Biochemist: The target is a bacterial DUF1322 domain-containing protein.

Its sequence is: MNNREVKKCINEIHESRSRYFRLLEKIKANKYHFPVIMGICSFSEVKSMYYKELVEVNLLAEAKLEKELFENLLLK

The starting minibinder is: MSKKEMAKEIKRLAREVKKRAKKNPEKAKEALEVLDWVLFKLGNKDPDDDIDEEKYSEKELKNIIEDLKEALKEL

Folding the sequences together gives this model.
């Protein structure tokens, strides 16, 4: 593999990582659906929540996401 | 309180949150997030938009009122 091919592969990896983080941030920014996507609660439950409860389930959803990402790293 | 009365109160409180947020921008971040949450649940973009109150349960409308009242305490 020559230097040009190596640089192309590195750029493709960086672009893929950038796209992944952008998608992740879009998902997490959707505070109303993120807890549903992560399986914490249903959307019907979200609509019945006070704002304080919405904040709490988003924190749980973030913790679950980080746990799953960490577990995937350990399994490699 | 009837659903019509709850809808009127929701509009009044939402307008008040928006008004006070303009006067106290440094304290307004959480209150505006509450307002955005309330508007999202109502399918509205602005406090002045009409509310189709019969779409919601009394509990849902009361929860919205309480969230808006709590947001005003911070402003």
């Amino acid at each position: 593999m020559n230097n040009r091919e190596v640089k192309k592969c590195i750029n493709e990896i960086h672009e893929s990582r950038s796209r992944y983080f952008r998608l992740l941030e879009k998902i997490k920014a959707n505070k109303y659906h993120f807890p549903v996507i992560m399986g914490i609660c249903s959307f019907s439950e979200v609509k019945s929540m006070y704002y304080k409860e919405l904040v709490e389930v988003n924190l749980l959803a973030e913790a679950k996401l980080e746990k799953e990402l960490f577990e995937n790293l350990l399994l490699k | 309180m009837s659903k019509k009365e709850m809808a009127k109160e929701i509009k009044r409180l939402a307008r008040e949150v928006k008004k006070r947020a303009k006067k106290n921008p440094e304290k307004a971040k959480e209150a505006l997030e509450v307002l955005d949450w309330v508007l999202f649940k109502l399918g509205n973009k602005d406090p002045d938009d009409d509310i189709d109150e019969e779409k919601y349960s009394e509990k849902e409308l009361k929860n919205i009122i309480e969230d808006l009242k709590e947001a005003l305490k911070e402003l």

Structural biologist: All the structures and changes in binding here come from computation, not measurement.

Biochemist: The first step is K41D, in the binder's second helix. What happens?

Structural biologist: Predicted binding is weaker. The lysine lies against target K47 and hydrogen-bonds to the backbone of target M49, whereas the aspartate variant cannot be placed reliably on the target. Aspartate is short and normally cannot donate a hydrogen bond, so it probably fails to make that link. The starting design remains the running best.

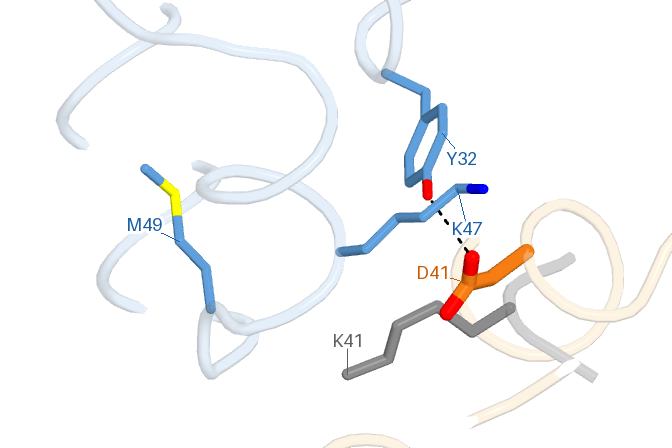
Binder swap K41D is shown near target Y32, K47 and M49, with the old side chain gray, the new one orange and target residues blue. Only one of the repeated predictions is pictured each time, with dashes for its possible hydrogen bonds; a bond that most other predictions lack is treated as absent in the text.

Biochemist: What about N63V, in the third helix?

Structural biologist: That brings a predicted gain, and the swap is carried forward. Asparagine hydrogen-bonds to target Y50 and the backbone of target S48. Valine gives up those bonds but still rests against Y50. A compact nonpolar group may suit the tyrosine ring better, and it costs less to strip of water than an amide does.

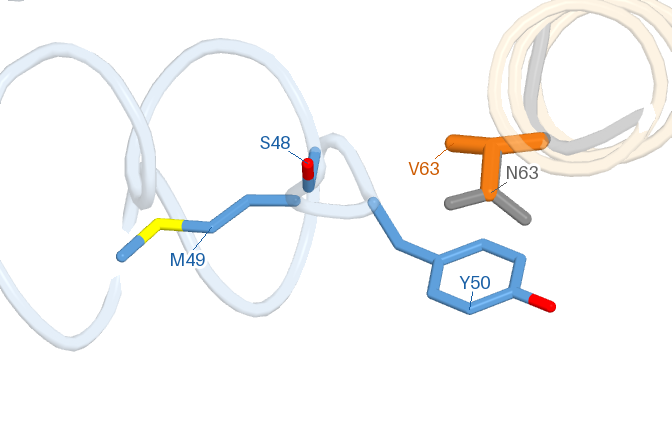
Binder swap N63V is shown with target S48, M49 and Y50.

Biochemist: With V63 in place, how does K41Q fare?

Structural biologist: Predicted affinity decreases, so lysine stays. In the running best it touches target K47 and bonds to the backbone of both K47 and M49. With glutamine, no dependable binding arrangement emerges. Glutamine can donate hydrogen bonds, which suggests that lysine's reach or positive charge also matters.

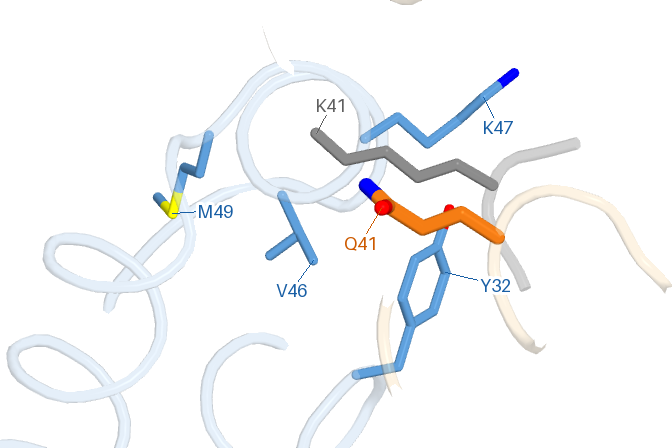
Binder swap K41Q appears beside target Y32, V46, K47 and M49.

Biochemist: And shortening an acid in the second helix, with E33D?

Structural biologist: Predicted binding is about the same, and the swap is not kept. Glutamate forms a salt bridge with target K31 and a hydrogen bond to target Y51. Aspartate loses both while staying in contact with Y51, so those polar links seem to add little, perhaps because water competes for them.

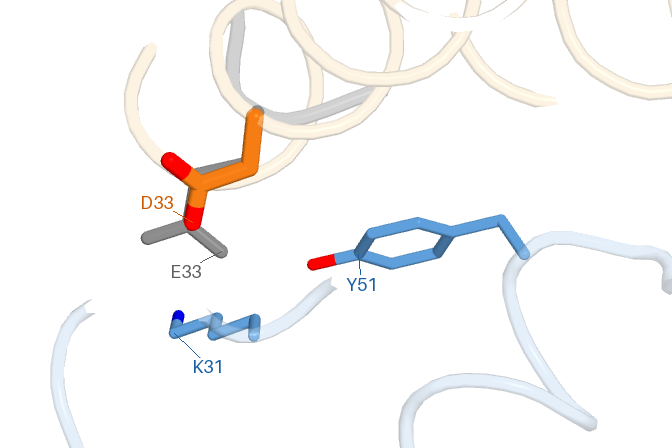
Binder swap E33D is drawn with target K31 and Y51.

Biochemist: What does D67L do in the third helix?

Structural biologist: It causes a large predicted loss and is discarded. The aspartate sits against target Y50 and Y51 and hydrogen-bonds to the Y51 backbone. The leucine variant has no trustworthy placement. Its side chain cannot accept a hydrogen bond, so it may leave that backbone group without a partner.

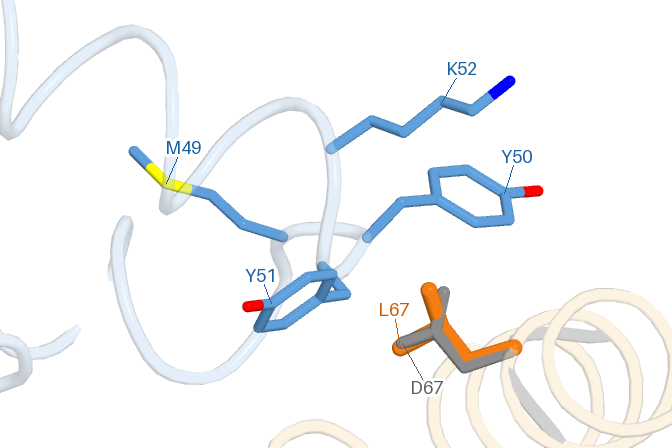
Binder swap D67L is shown near target M49, Y50, Y51 and K52, with the variant laid onto the earlier design's pose.

Biochemist: Back in the second helix, what comes of W37K?

Structural biologist: Predicted binding is far weaker, and the running best stands. The tryptophan nestles among target Y32, V46, Y51 and L54, a cluster of aromatic and aliphatic side chains. With lysine, the binder's position becomes uncertain. The likely problem is putting a charge into a largely hydrophobic pocket while removing the ring that fills it.

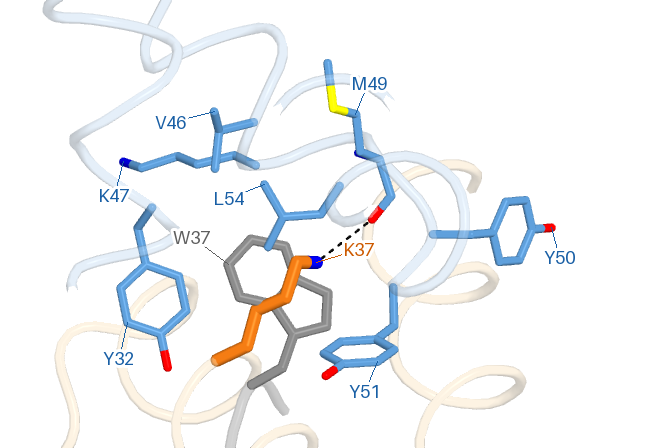
Binder swap W37K appears among target Y32, V46, K47, M49, Y50, Y51 and L54.

Biochemist: How about E30A, earlier in that helix?

Structural biologist: The result is a predicted loss, so glutamate is retained. It leans on target Y51, while alanine makes no consistent contact. Binder E33 also stops packing against Y51, and binder F40 loses target F43, although binder V63 picks up target S48. The longer side chain may help seat the helix around Y51.

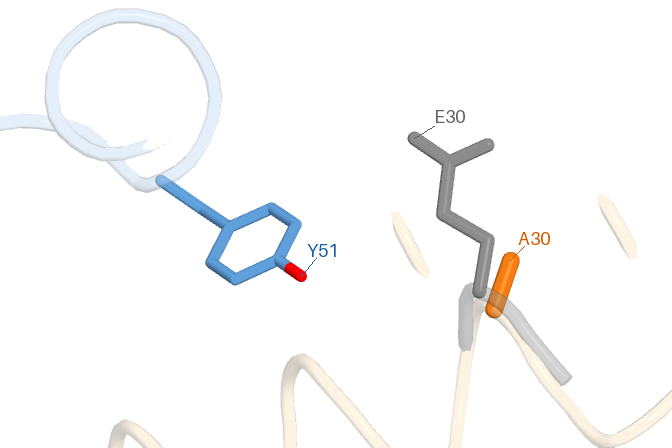
Binder swap E30A is shown beside target Y51.

Biochemist: The next step is W37F. How does it compare?

Structural biologist: Predicted affinity increases greatly, making this the running best. Phenylalanine keeps tryptophan's contacts with target Y32, V46, Y51 and L54, adds target M49, and hydrogen-bonds through its own backbone to Y32. Binder K41 does lose its bond to the backbone of target K47. The smaller ring plausibly fits the pocket more snugly and lets the helix settle against it.

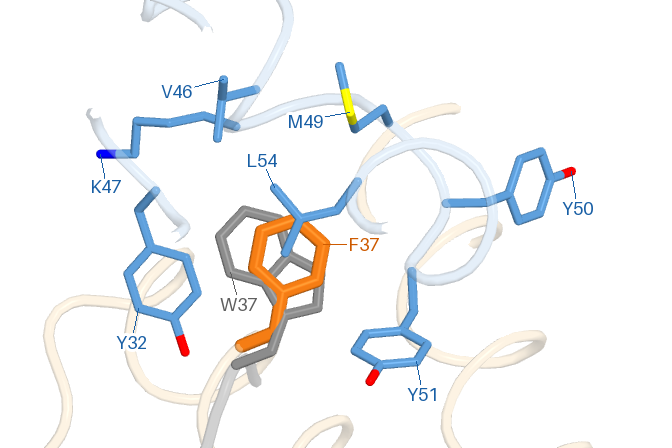
Binder swap W37F appears among target Y32, V46, K47, M49, Y50, Y51 and L54.

Biochemist: On the design carrying V63 and F37, what does D36I do?

Structural biologist: Predicted binding is much weaker, so the swap is dropped. Either residue only grazes target Y32, and that contact does not explain the result. However, the binder shifts, and its neighboring F37 loses both the backbone bond to Y32 and the contact with target M49. The cost may therefore be indirect.

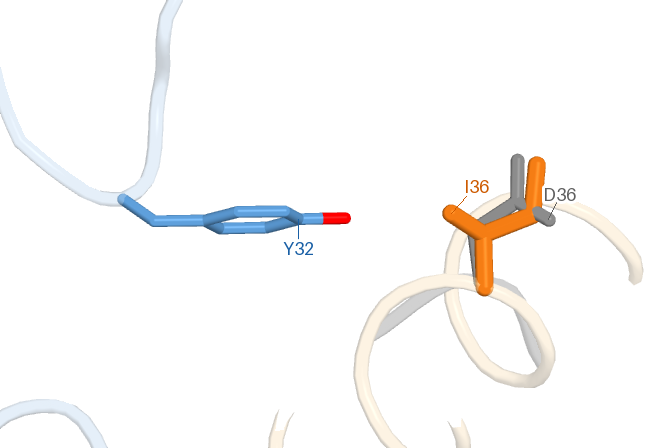
Binder swap D36I is drawn next to target Y32.

Biochemist: What if the phenylalanine becomes methionine, in F37M?

Structural biologist: There is a predicted loss, and F37 stays. Methionine preserves the backbone bond to target Y32 and still touches Y32, M49, Y51 and L54, but trades target V46 for Y50. Being hydrophobic is apparently not enough. A rigid ring of modest size seems to fill this pocket better than a flexible chain or the bulkier tryptophan.

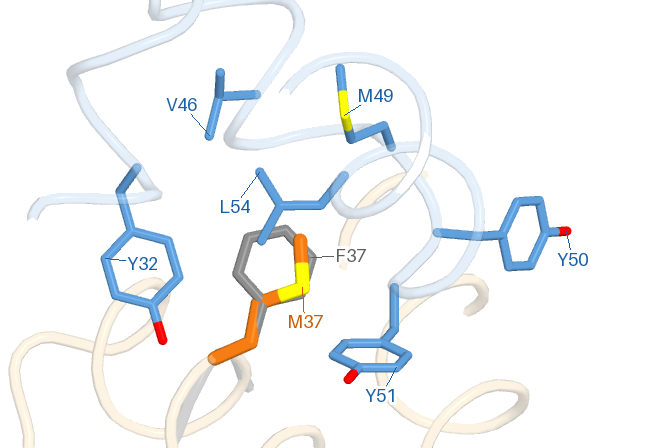
Binder swap F37M is shown with target Y32, V46, M49, Y50, Y51 and L54.

Biochemist: And F40M, one helical turn along?

Structural biologist: Predicted affinity decreases, leaving the running best unchanged. The phenylalanine spans target Y32, H33, F43 and K47, of which methionine keeps only Y32. Binder F37 also loses its bond to Y32 and its contact with target M49. Target K47 gains a backbone bond from binder K41 and a contact with binder Y56, apparently too little to compensate. A broad ring probably suits this mostly aromatic patch.

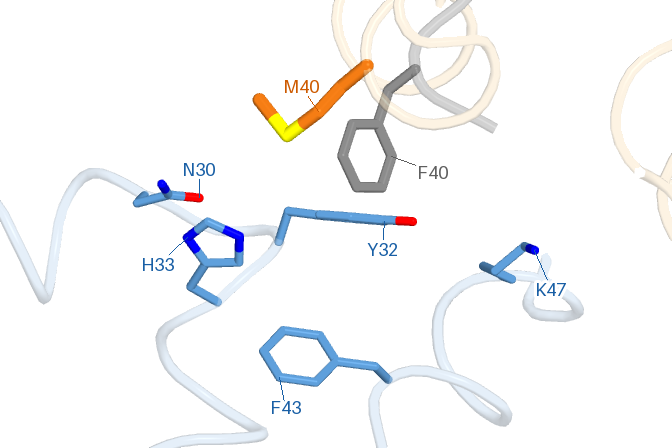
Binder swap F40M appears with target N30, Y32, H33, F43 and K47.

Biochemist: What is the effect of removing a charge with E33Q?

Structural biologist: Predicted affinity hardly moves, and E33 is retained. Glutamine lies against target Y51 and hydrogen-bonds to it, just as glutamate does in the running best, while binder D36 gains a bond to target Y32. Together with E33D, this suggests that neither the charge nor the exact length is critical here.

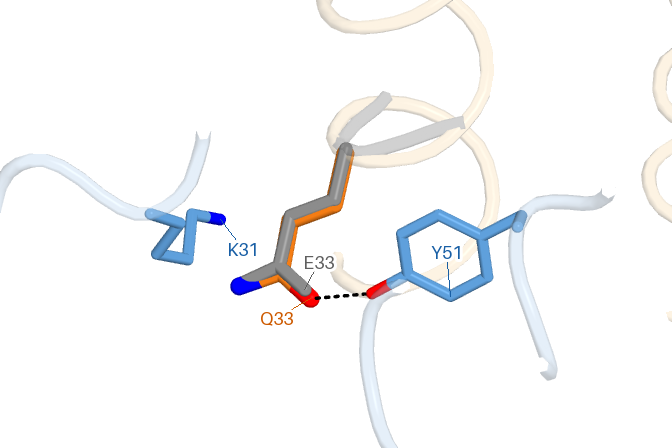
Binder swap E33Q is drawn with target K31 and Y51.

Biochemist: Moving to the third helix, how does E66D fare?

Structural biologist: There is no clear predicted gain or loss, so glutamate stays. Both acids touch target Y50 and hydrogen-bond to it. The tyrosine seems to be within easy reach of the shorter side chain too.

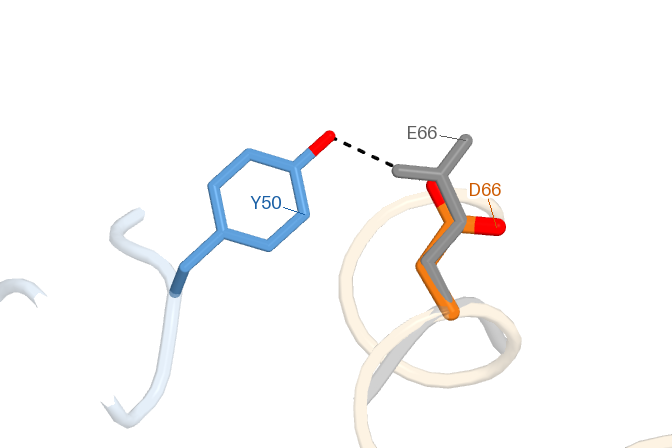
Binder swap E66D is shown beside target Y50.

Biochemist: And the opposite exchange next door, D67E?

Structural biologist: Predicted binding weakens, and the swap is set aside. Glutamate keeps aspartate's contacts with target Y50 and Y51, including the bond to the Y51 backbone, but binder E30 loses touch with Y51. Making the same bond with a longer side chain may strain it or nudge the surrounding interface.

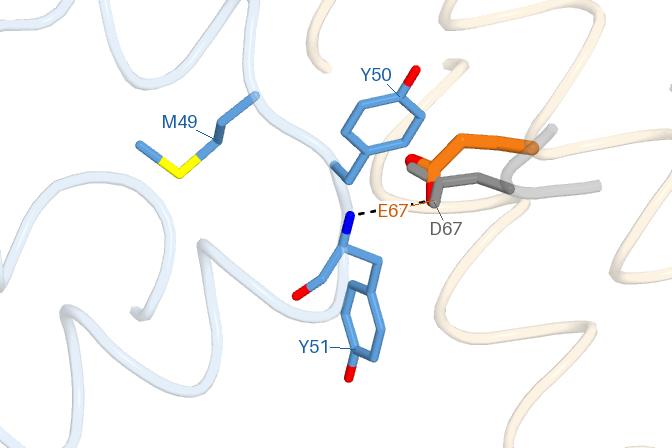
Binder swap D67E appears near target M49, Y50 and Y51.

Biochemist: What happens with E66F?

Structural biologist: Predicted binding is essentially unchanged, and the running best stands. Phenylalanine still meets target Y50 but lacks glutamate's hydrogen bond, and binder F37 loses contact with target M49. Either ring packing offsets those losses or they matter little here. With an acid and an aromatic ring both accepted, position 66 looks tolerant.

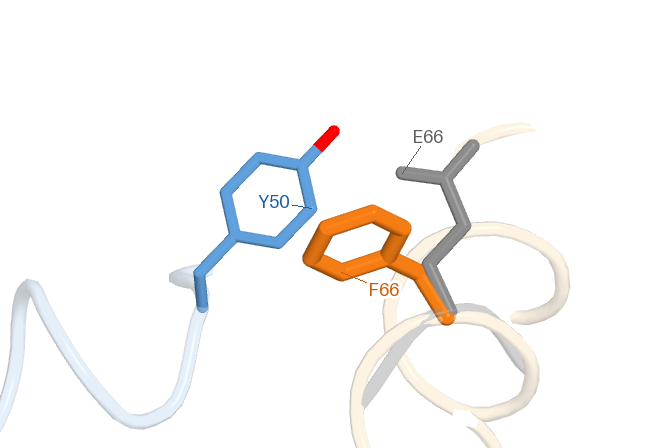
Binder swap E66F is drawn next to target Y50.

Biochemist: How does K41W turn out?

Structural biologist: Predicted affinity decreases sharply, so it is not kept. Lysine's contact with target K47 and its bond to the target M49 backbone disappear. The binder sits differently, with the tryptophan against target Y50, Y51 and L54. Since Y51 and L54 belong to the pocket that binder F37 uses in the running best, the big ring may be competing for that surface.

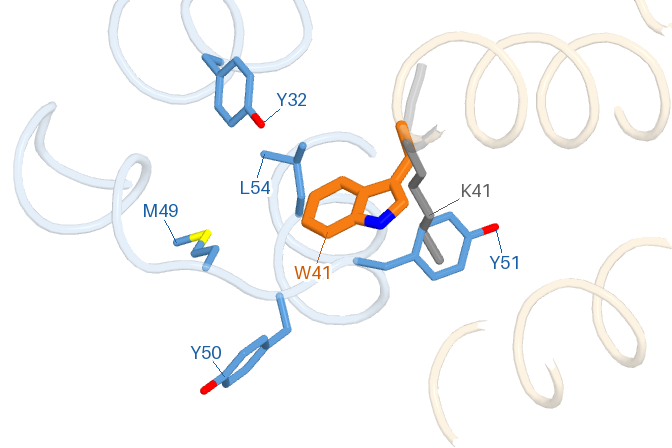
Binder swap K41W is shown with target Y32, M49, Y50, Y51 and L54, with the old binder laid onto the new pose.

Biochemist: What about turning an acid into its amide, with D67N?

Structural biologist: That gives a predicted loss, and aspartate remains. Asparagine still touches target Y50 and bonds to the backbone of target Y51, but no longer packs against Y51. The two side chains are nearly the same size, so charge may be what counts. Y51 lies where a target loop enters a helix, and the free backbone NH groups at a helix start generally favor a negative partner.

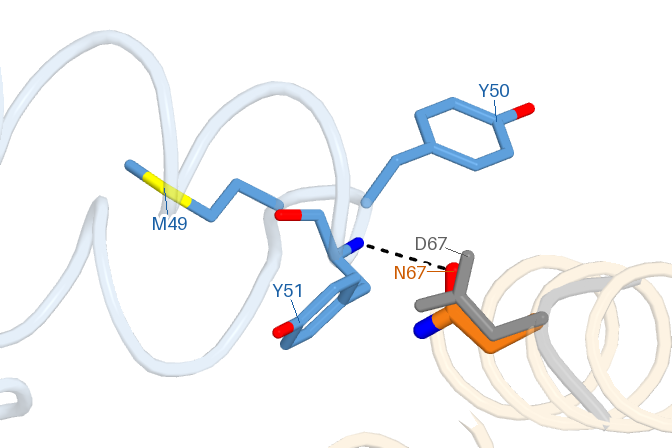
Binder swap D67N appears near target M49, Y50 and Y51.

Biochemist: What does K41D do now that the binder carries V63 and F37?

Structural biologist: The predicted loss is large, and lysine stays. It rests on target K47 and bonds to the target M49 backbone, while the aspartate variant again finds no convincing way to sit on the target. The swaps made elsewhere do not seem to relieve the need for lysine's long, positively charged side chain.

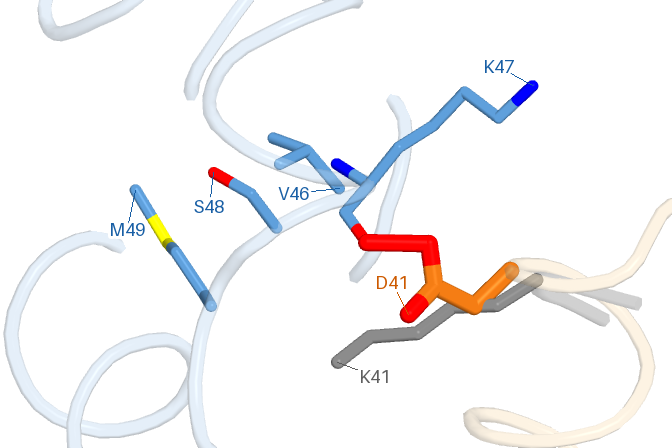
Binder swap K41D is drawn with target V46, K47, S48 and M49.

Biochemist: And V34L, in the second helix?

Structural biologist: Predicted affinity stays about level, so valine is kept. Both side chains lie against target Y51, and leucine reaches no new partner. There appears to be room for the extra carbon but no benefit from it.

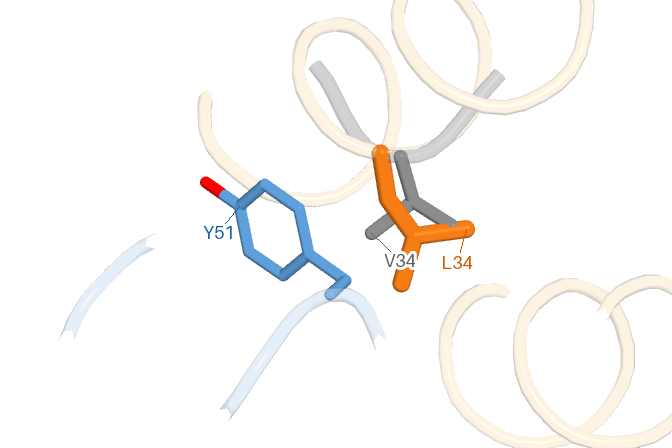
Binder swap V34L is shown beside target Y51.

Biochemist: Which design is best overall?

Structural biologist: The one carrying N63V and W37F. Its predicted binding is far stronger than the starting design's, and its interface is modelled with confidence.

Its sequence is: MSKKEMAKEIKRLAREVKKRAKKNPEKAKEALEVLDFVLFKLGNKDPDDDIDEEKYSEKELKVIIEDLKEALKEL

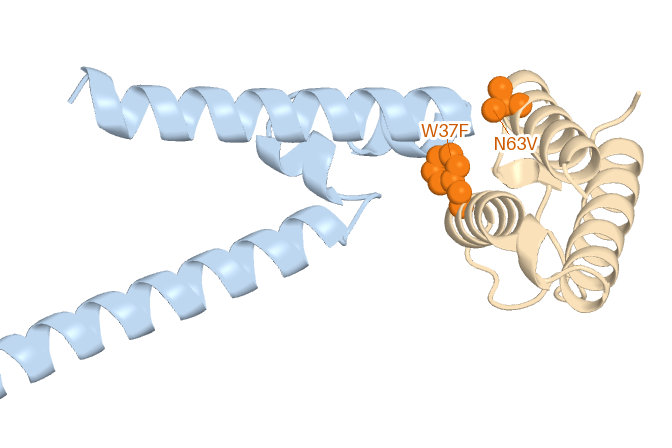
The whole final complex is shown with the target pale blue, the binder pale orange and the side chains that differ from the start as orange spheres.

Biochemist: So what does this target want from a binder?

Structural biologist: The predictions favor an aromatic center flanked by polar links to the target's backbone. On the binder's second helix, phenylalanine is the best residue tried at 37, in the pocket formed by target Y32, V46, M49, Y51 and L54. Another phenylalanine at 40 covers target Y32, H33, F43 and K47. The preferred polar links are a long, positive lysine at 41, reaching the backbone of target M49, and a short, negative aspartate at 67, meeting the backbone of target Y51.

Around these, the predictions favor valine over asparagine at binder position 63, against target Y50, and glutamate over alanine at 30, against target Y51. Binder positions 33, 34 and 66 tolerate the swaps tried. The predictions argue against lysine in the pocket at 37, methionine in place of either phenylalanine, and replacing K41 or D67, where even close relatives of aspartate fall short. They also disfavor isoleucine at 36, a position that scarcely meets the target yet can alter how the binder sits.